The target is a glutaredoxin domain-containing protein from Cuscuta epithymum.

Target sequence: MAEMVNDLANEHPVVLFRKDEECCQCESIISLVQGNYGASLQIYNLDEQEEGDAMKEHLQSLGQLPAVYMGGNHLGSTEELLSMSITGTLKPTLLQVGAIFL

Starting antibody Fv, numbered sequentially along each chain: VH: QVQLVESGGGLIQPGGSLRLSCAVSGFTVSKYYMTWVRQAPGKGLEWVSVINRDGQTKYADSVVGRFTISRDNSKNTLYLQMNSLRAEDTAVYYCASSGGPFSLVALFAYWGQGTLVTVSS VL: DIQMTQSPSTLSASVGDRVTITCRASQSISSFLAWYQQKPGKAPKLLIYDASTLQSGVPSRFSGSGSGTEFTLTISSLQPDDFATYYCQQYWEPYPPTFGQGTKVDIK

Structure prediction before any mutation:
Amino acid sequence: MAEMVNDLANEHPVVLFRKDEECCQCESIISLVQGNYGASLQIYNLDEQEEGDAMKEHLQSLGQLPAVYMGGNHLGSTEELLSMSITGTLKPTLLQVGAIFL
Amino acid sequence: QVQLVESGGGLIQPGGSLRLSCAVSGFTVSKYYMTWVRQAPGKGLEWVSVINRDGQTKYADSVVGRFTISRDNSKNTLYLQMNSLRAEDTAVYYCASSGGPFSLVALFAYWGQGTLVTVSS
Amino acid sequence: DIQMTQSPSTLSASVGDRVTITCRASQSISSFLAWYQQKPGKAPKLLIYDASTLQSGVPSRFSGSGSGTEFTLTISSLQPDDFATYYCQQYWEPYPPTFGQGTKVDIK
């Protein structure tokens, strides 16, 4: 199951895995990434995925949902994304993974 | 095993055109950022152009409007069309790529051997 | 564009010497710095990325340090294979990335 999650995470520069669209925490992530930086963000609703329950279980073993991947790497928690914004490293990282191009 | 092989360099007069090719093996050209970097004789390295996975392109100011980066996915090949060539375009041209599909897009882990373009009267 | 300045431009050294090359950025680039080795007639070879991380297959005598604006490449005991030109490169701003002017390491 780790391989399936990693395959999806490697198809896009920034990936957000969430259970469904009722994720309150996800609105601040989406606003920060797409809204503030105009960066590409791929969102997967795990309730809509084949093997979604197994993927949730795998992701929860790594941390908690919602889960963010940048450049194919799991960030650990969504607080790490916000910390990168505060420290000024988020935009350079988004550029480096190809989430911001034009 | 990754291999990048450039070709199409040569001697051309100012104002002429050349098309460089970079044949890619060991990975799919459309899944990586592909970059041209050049080096004038006895000089340092200069970034020229990049094409991303979606086919969007960027160019150095010194070449914008004259050079066009492109790829042919069926041949797994990167191209650089160079028009209106000038003496200052004389360089070895390298194709280069990062080590991962989405990580470190301007970190060049893979390089071809280079192809020499000489622009001289 | 971020300007990268290397020093020295050339140095002469003997096999076994400890060699240090310095790279300075015109603004902070955090640790978004790479080092390349280039021999005459050949493509650059990536040695170090993220300022201090060795690329796979690079001998452990190479090391990198620094962050912000000041960076160093160190060769702890120079070998015959290490006579080359070395370039630093920032990738904090990737469009364009920029390179230092190079440091040539010559045999003494």

All structures and binding outcomes here are a model's predictions, not measurements.

## Trial 1

Problem: Heavy-chain V105 in CDR-H3 rests against target Q96, and their backbones share a hydrogen bond. What does V105→Q do?

Solution: Predicted binding is weaker, so the starting design remains the current lead. The model cannot place this variant reliably; perhaps the longer, polar side chain fits poorly.

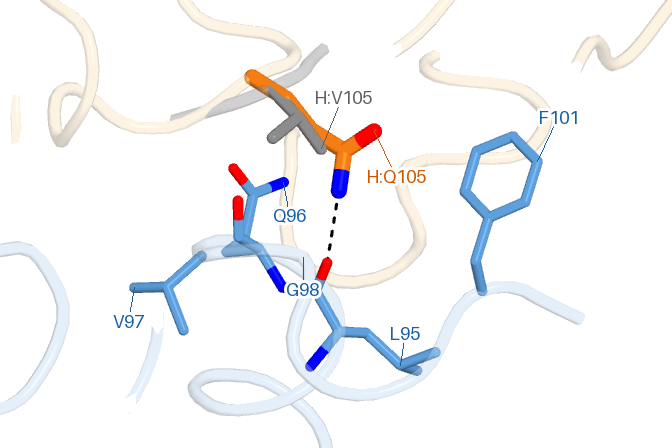
Heavy-chain V105→Q, with the old side chain gray, the new orange, and target L95, Q96, V97, G98 and F101 blue. These views use one predicted model apiece and draw its polar contacts as dashes; the discussion ignores those that don't recur across predictions.

## Trial 2

Problem: Heavy-chain G99 in CDR-H3 has no consistent target contact. Does G99→S matter?

Solution: The calculation favors it, and it joins the current lead. Serine makes no lasting contact either, but may restrain the loop more than flexible glycine does.

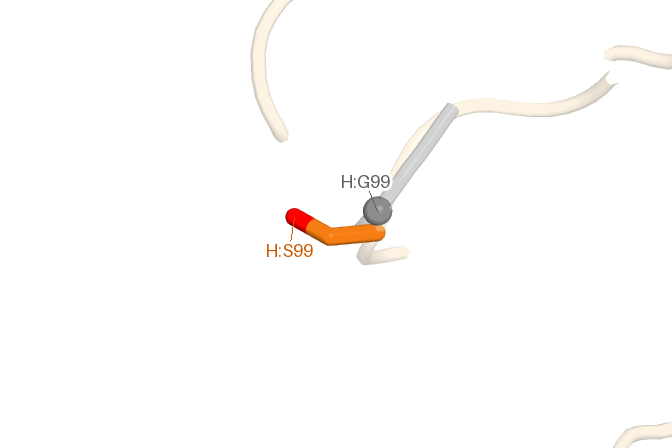
Heavy-chain G99→S, with no target residue close enough to show.

## Trial 3

Problem: Heavy-chain V50 in CDR-H2 touches target F101. How does V50→I compare?

Solution: Predicted binding is essentially unchanged, and valine stays. Isoleucine meets the same ring, apparently gaining nothing from its extra carbon.

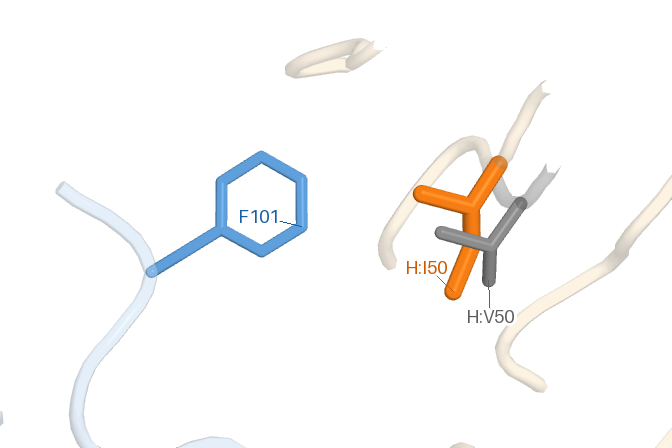
Heavy-chain V50→I beside target F101.

## Trial 4

Problem: Heavy-chain K58 in CDR-H2 lies against target F101 and L102. What follows from K58→V?

Solution: The variant is inferior by the score and is dropped. Valine keeps both contacts, and light-chain Y95 gains one with target L102. Lysine's reach and positive charge may better suit the target's C-terminus.

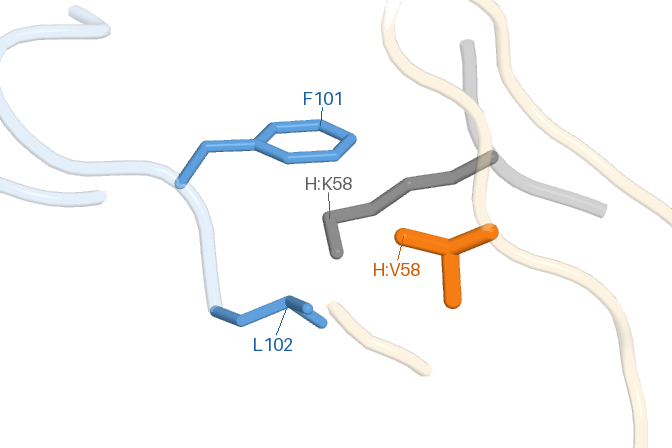
Heavy-chain K58→V with target F101 and L102.

## Trial 5

Problem: Heavy-chain Y33 in CDR-H1 hydrogen-bonds to target G98's backbone and touches F101, which heavy-chain T57 grazes. Light-chain W92 in CDR-L3 covers target T89 and P92. What about heavy-chain Y33→S/T57→I with light-chain W92→Y?

Solution: By the model, this design is far less likely to bind, and it is discarded. No dependable binding arrangement emerges. Shrinking two aromatic residues may cost packing, but no single change can be blamed.

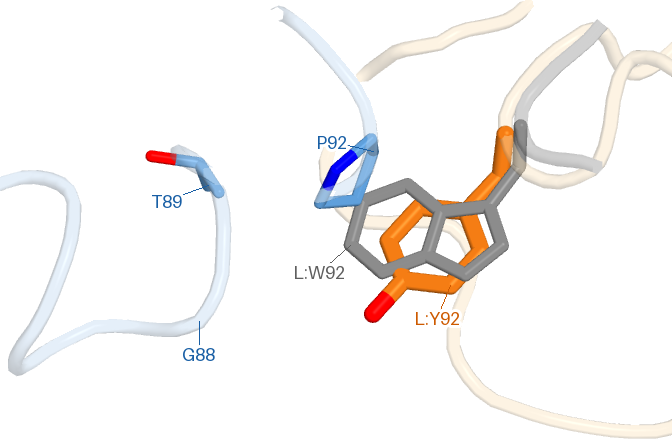
Light-chain W92→Y near target G88, T89 and P92.

## Trial 6

Problem: Heavy-chain A106 in CDR-H3 only brushes target Q96. What happens with A106→S?

Solution: Predicted binding is much stronger, making this the current lead. S106 hydrogen-bonds to target Q96 through both backbone and side chain, suggesting that a small hydroxyl group complements the glutamine's amide.

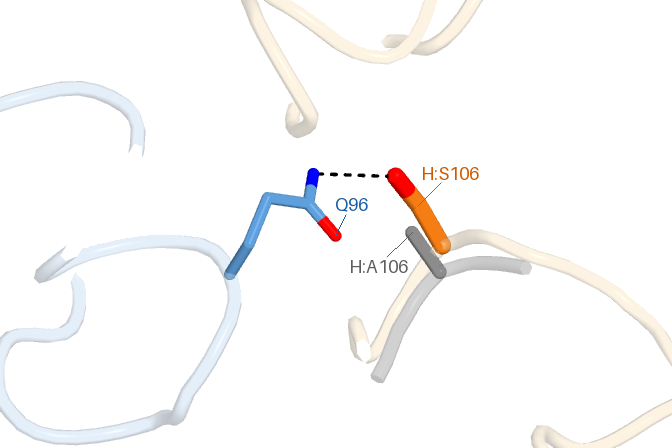
Heavy-chain A106→S beside target Q96.

## Trial 7

Problem: Light-chain Y95 in CDR-L3 sits against target F101. How does Y95→I fare?

Solution: The calculation strongly disfavors it, so tyrosine stays. Isoleucine still touches F101, and light-chain P94 now meets target Q96. The contacts alone do not explain the drop, though ring-to-ring packing may matter.

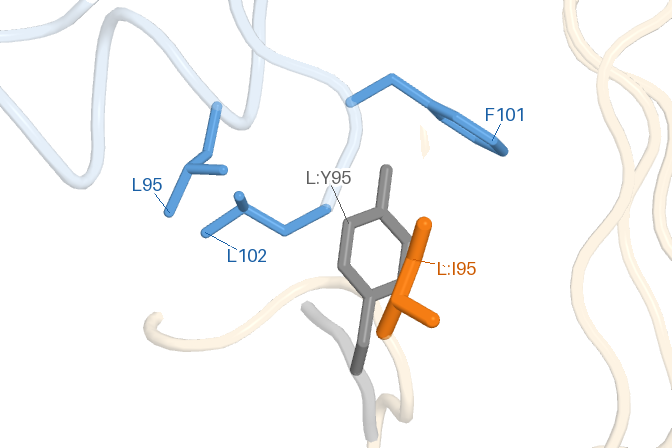
Light-chain Y95→I with target L95, F101 and L102.

## Trial 8

Problem: Heavy-chain L104, V105 and S106 all hydrogen-bond to target Q96, while light-chain W92 contacts target T89 and P92. What comes of heavy-chain L104→I/V105→S/S106→Y with light-chain W92→F?

Solution: Predicted binding is far weaker, and the current lead stands. Heavy-chain S105 still bonds to Q96, but I104 and Y106 do not, and Y33 loses its bond to target G98. Light-chain F92 reaches only target P92. A thinner hydrogen-bond network plausibly contributes.

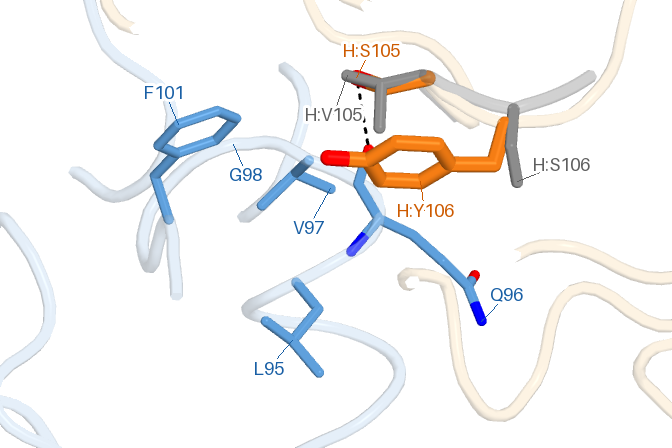
Heavy-chain V105→S/S106→Y with target L95, Q96, V97, G98 and F101.

## Trial 9

Problem: Heavy-chain L107 in CDR-H3 scarcely reaches target Q96. What is the effect of L107→H?

Solution: The model rates it less likely to bind, so leucine remains. Histidine is just as peripheral. Light-chain F32 gains contact with target T93, but heavy-chain Y33 and V105 each lose a hydrogen bond, and L104 loses its packing against target Q96. The more polar residue may shift the loop.

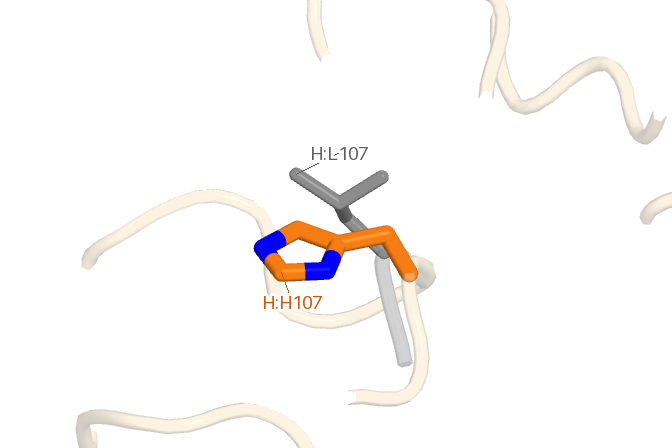
Heavy-chain L107→H, with no target residue near enough to draw.

## Trial 10

Problem: In light-chain CDR-L3, Y91 touches target Q96 and bonds to it through its own backbone. Its neighbor W92 meets target T89 and P92, P94 meets target L95, and Y95 meets target F101. How does Y91→S/W92→V/P94→I/Y95→F perform?

Solution: It is far inferior by the score and is set aside. Light-chain S91 adds a bond to Q96, and I94 and F95 keep their partners, but V92 merely skims target P92 and L95. The heavy-chain losses of trial 9 recur. Reduced aromatic packing may outweigh the added bond.

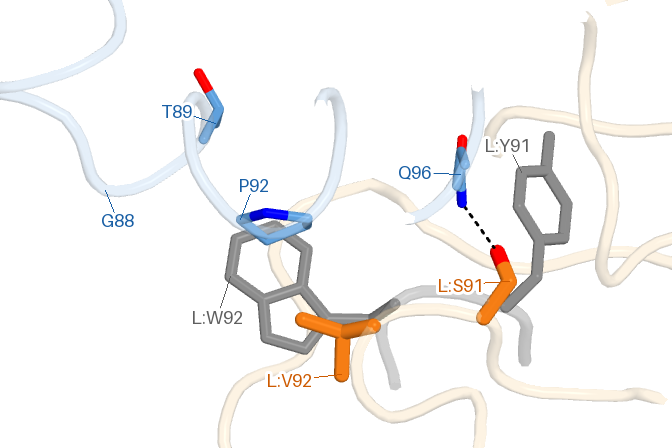
Light-chain Y91→S/W92→V with target G88, T89, P92 and Q96.

## Trial 11

Problem: Heavy-chain F102 in CDR-H3 contacts target N10 through P13 and G71. Heavy-chain L104 and light-chain Y91 both touch and hydrogen-bond to target Q96. What do heavy-chain F102→Y/L104→Y and light-chain Y91→F do together?

Solution: Predicted binding is stronger, and all three carry forward. Heavy-chain Y102 adds a bond to target E11's backbone, while Y104 loses its backbone bond but spans target T93, Q96 and V97. Light-chain F91 preserves the Q96 contacts. Wider coverage of the helix may help, though no change is isolated.

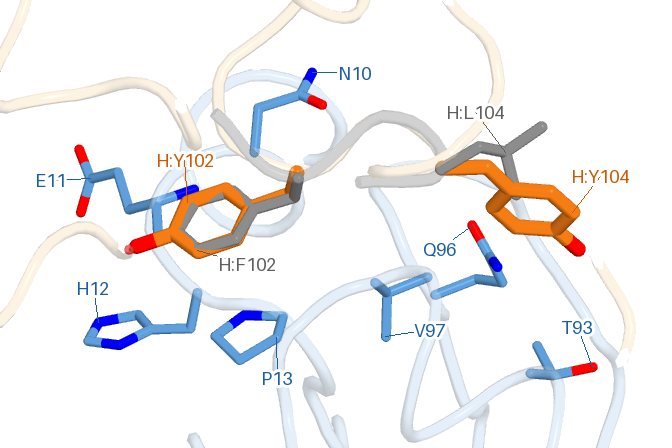
Heavy-chain F102→Y/L104→Y with target N10 through P13, T93, Q96 and V97.

## Trial 12

Problem: Light-chain F91 leans on target Q96 and offers it a backbone hydrogen bond. Where does F91→R leave the design?

Solution: It is heavily disfavored by the calculation, and phenylalanine stays. Arginine adds a bond to Q96, which light-chain F32 now touches too. However, heavy-chain Y104 loses target T93 and Q96, and heavy-chain Y33 loses target G98. The long, charged side chain may disturb nearby packing.

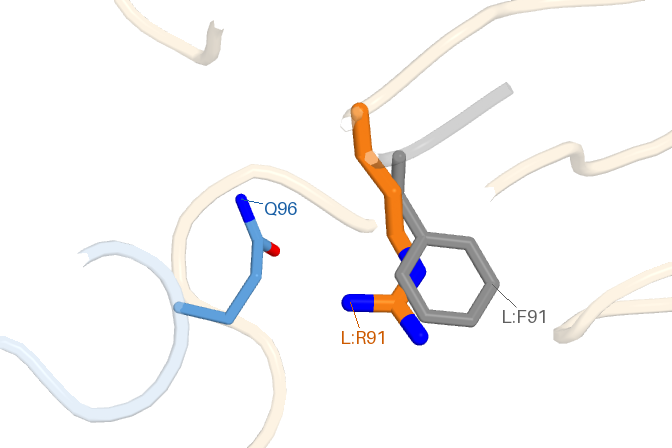
Light-chain F91→R beside target Q96.

## Trial 13

Problem: Heavy-chain Y104 covers target T93, Q96 and V97. Light-chain F32 in CDR-L1 touches target T89 and P92, and F91 engages target Q96. What results from heavy-chain Y104→G with light-chain F32→G/F91→E?

Solution: Binding becomes much less likely, by the model, and none is kept. Heavy-chain G104 and light-chain E91 only graze Q96, and light-chain G32 has no stable contact. Heavy-chain V105 and S106 each lose a bond to Q96, although K58 gains one to target F101 and V105 reaches target V97. Removing three rings probably leaves the helix poorly enclosed.

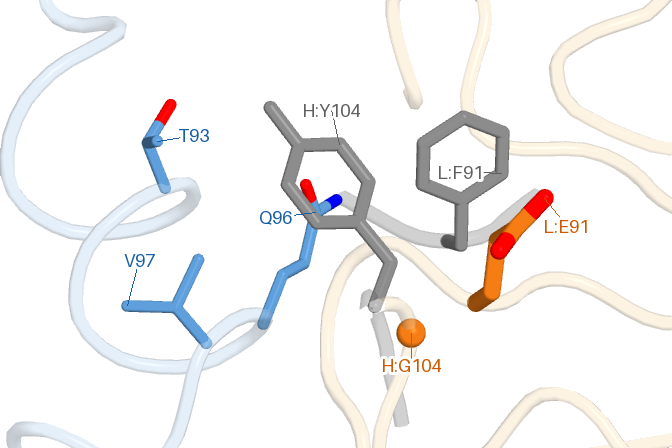
Heavy-chain Y104→G and light-chain F91→E with target T93, Q96 and V97.

## Trial 14

Problem: Heavy-chain S98 in CDR-H3 makes no sustained target contact. Does S98→P make a difference?

Solution: The two designs are about level by the score, so serine stays. Proline also lacks a target partner and seems tolerated, although light-chain W92 loses contact with target G88.

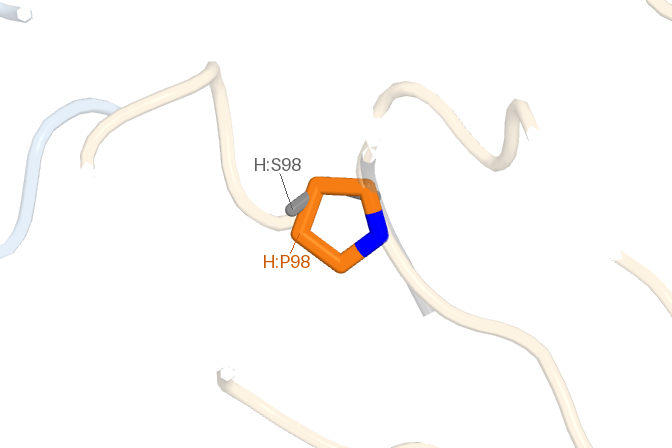
Heavy-chain S98→P, with no target residue within drawing range.

## Trial 15

Problem: Heavy-chain Y33 touches target G98 and F101, Y102 covers target N10 through P13 and G71, and Y104 spans target T93, Q96 and V97. Light-chain P94 meets target L95. How do heavy-chain Y33→N/Y102→V/Y104→F and light-chain P94→A fare?

Solution: The combination is superior by the score and becomes the current lead. Heavy-chain F104 keeps the helix contacts. V102 gives up only target E11, whose backbone now bonds to heavy-chain R53. Heavy-chain N33 and V50 disengage, light-chain A94 just brushes target L95 and Q96, and light-chain W92 loses target G88. With so much contact lost, the gain has no clear explanation.

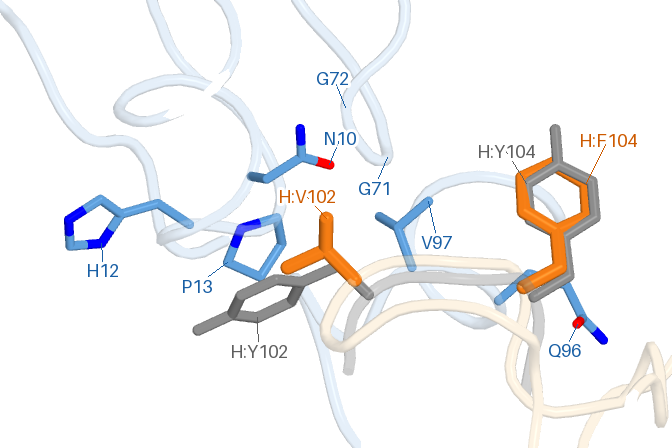
Heavy-chain Y102→V/Y104→F with target N10, H12, P13, G71, G72, Q96 and V97.

## What the predictions favor

The best design overall comes from trial 15: VH: QVQLVESGGGLIQPGGSLRLSCAVSGFTVSKYNMTWVRQAPGKGLEWVSVINRDGQTKYADSVVGRFTISRDNSKNTLYLQMNSLRAEDTAVYYCASSSGPVSFVSLFAYWGQGTLVTVSS VL: DIQMTQSPSTLSASVGDRVTITCRASQSISSFLAWYQQKPGKAPKLLIYDASTLQSGVPSRFSGSGSGTEFTLTISSLQPDDFATYYCQQFWEAYPPTFGQGTKVDIK

Its predicted binding is far stronger than the starting design's. It carries heavy-chain Y33→N/G99→S/F102→V/L104→F/A106→S and light-chain Y91→F/P94→A.

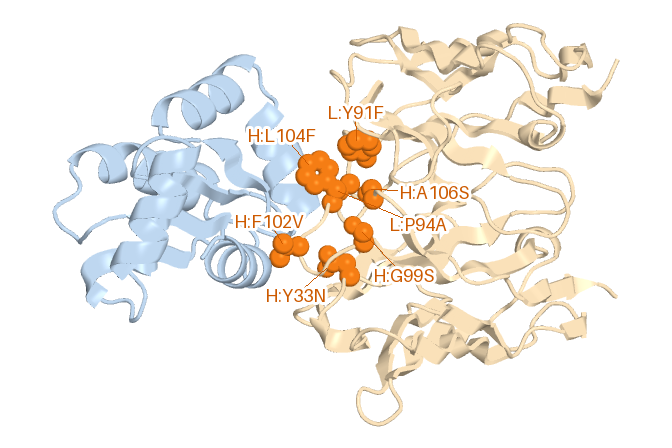
The final complex, with the target pale blue, the binder pale orange, and side chains that differ from the start as orange spheres.

The predictions favor surrounding target Q96 with hydrogen bonds and nonpolar packing: a small serine at heavy-chain 106, valine at 105, and aromatic rings at heavy-chain 104 and light-chain 91. Light-chain F32 and W92 extend that aromatic cover over target T89 and P92.

Around target F101 and L102, the model prefers lysine at heavy-chain 58 and tyrosine at light-chain 95 to the branched aliphatic residues tried, with heavy-chain N52 and Q56 also contacting F101. Heavy-chain 102 can cover the patch around target H12 and P13 with either a ring or valine, and serine is favored over glycine at heavy-chain 99.

The calculations argue against glutamine at heavy-chain 105, histidine at 107 and arginine at light-chain 91. On the evidence of combined changes only, they also disfavor a bulky residue at heavy-chain 106 and stripping rings from around the helix. An extra hydrogen bond to target Q96 is not expected to compensate for lost packing around it.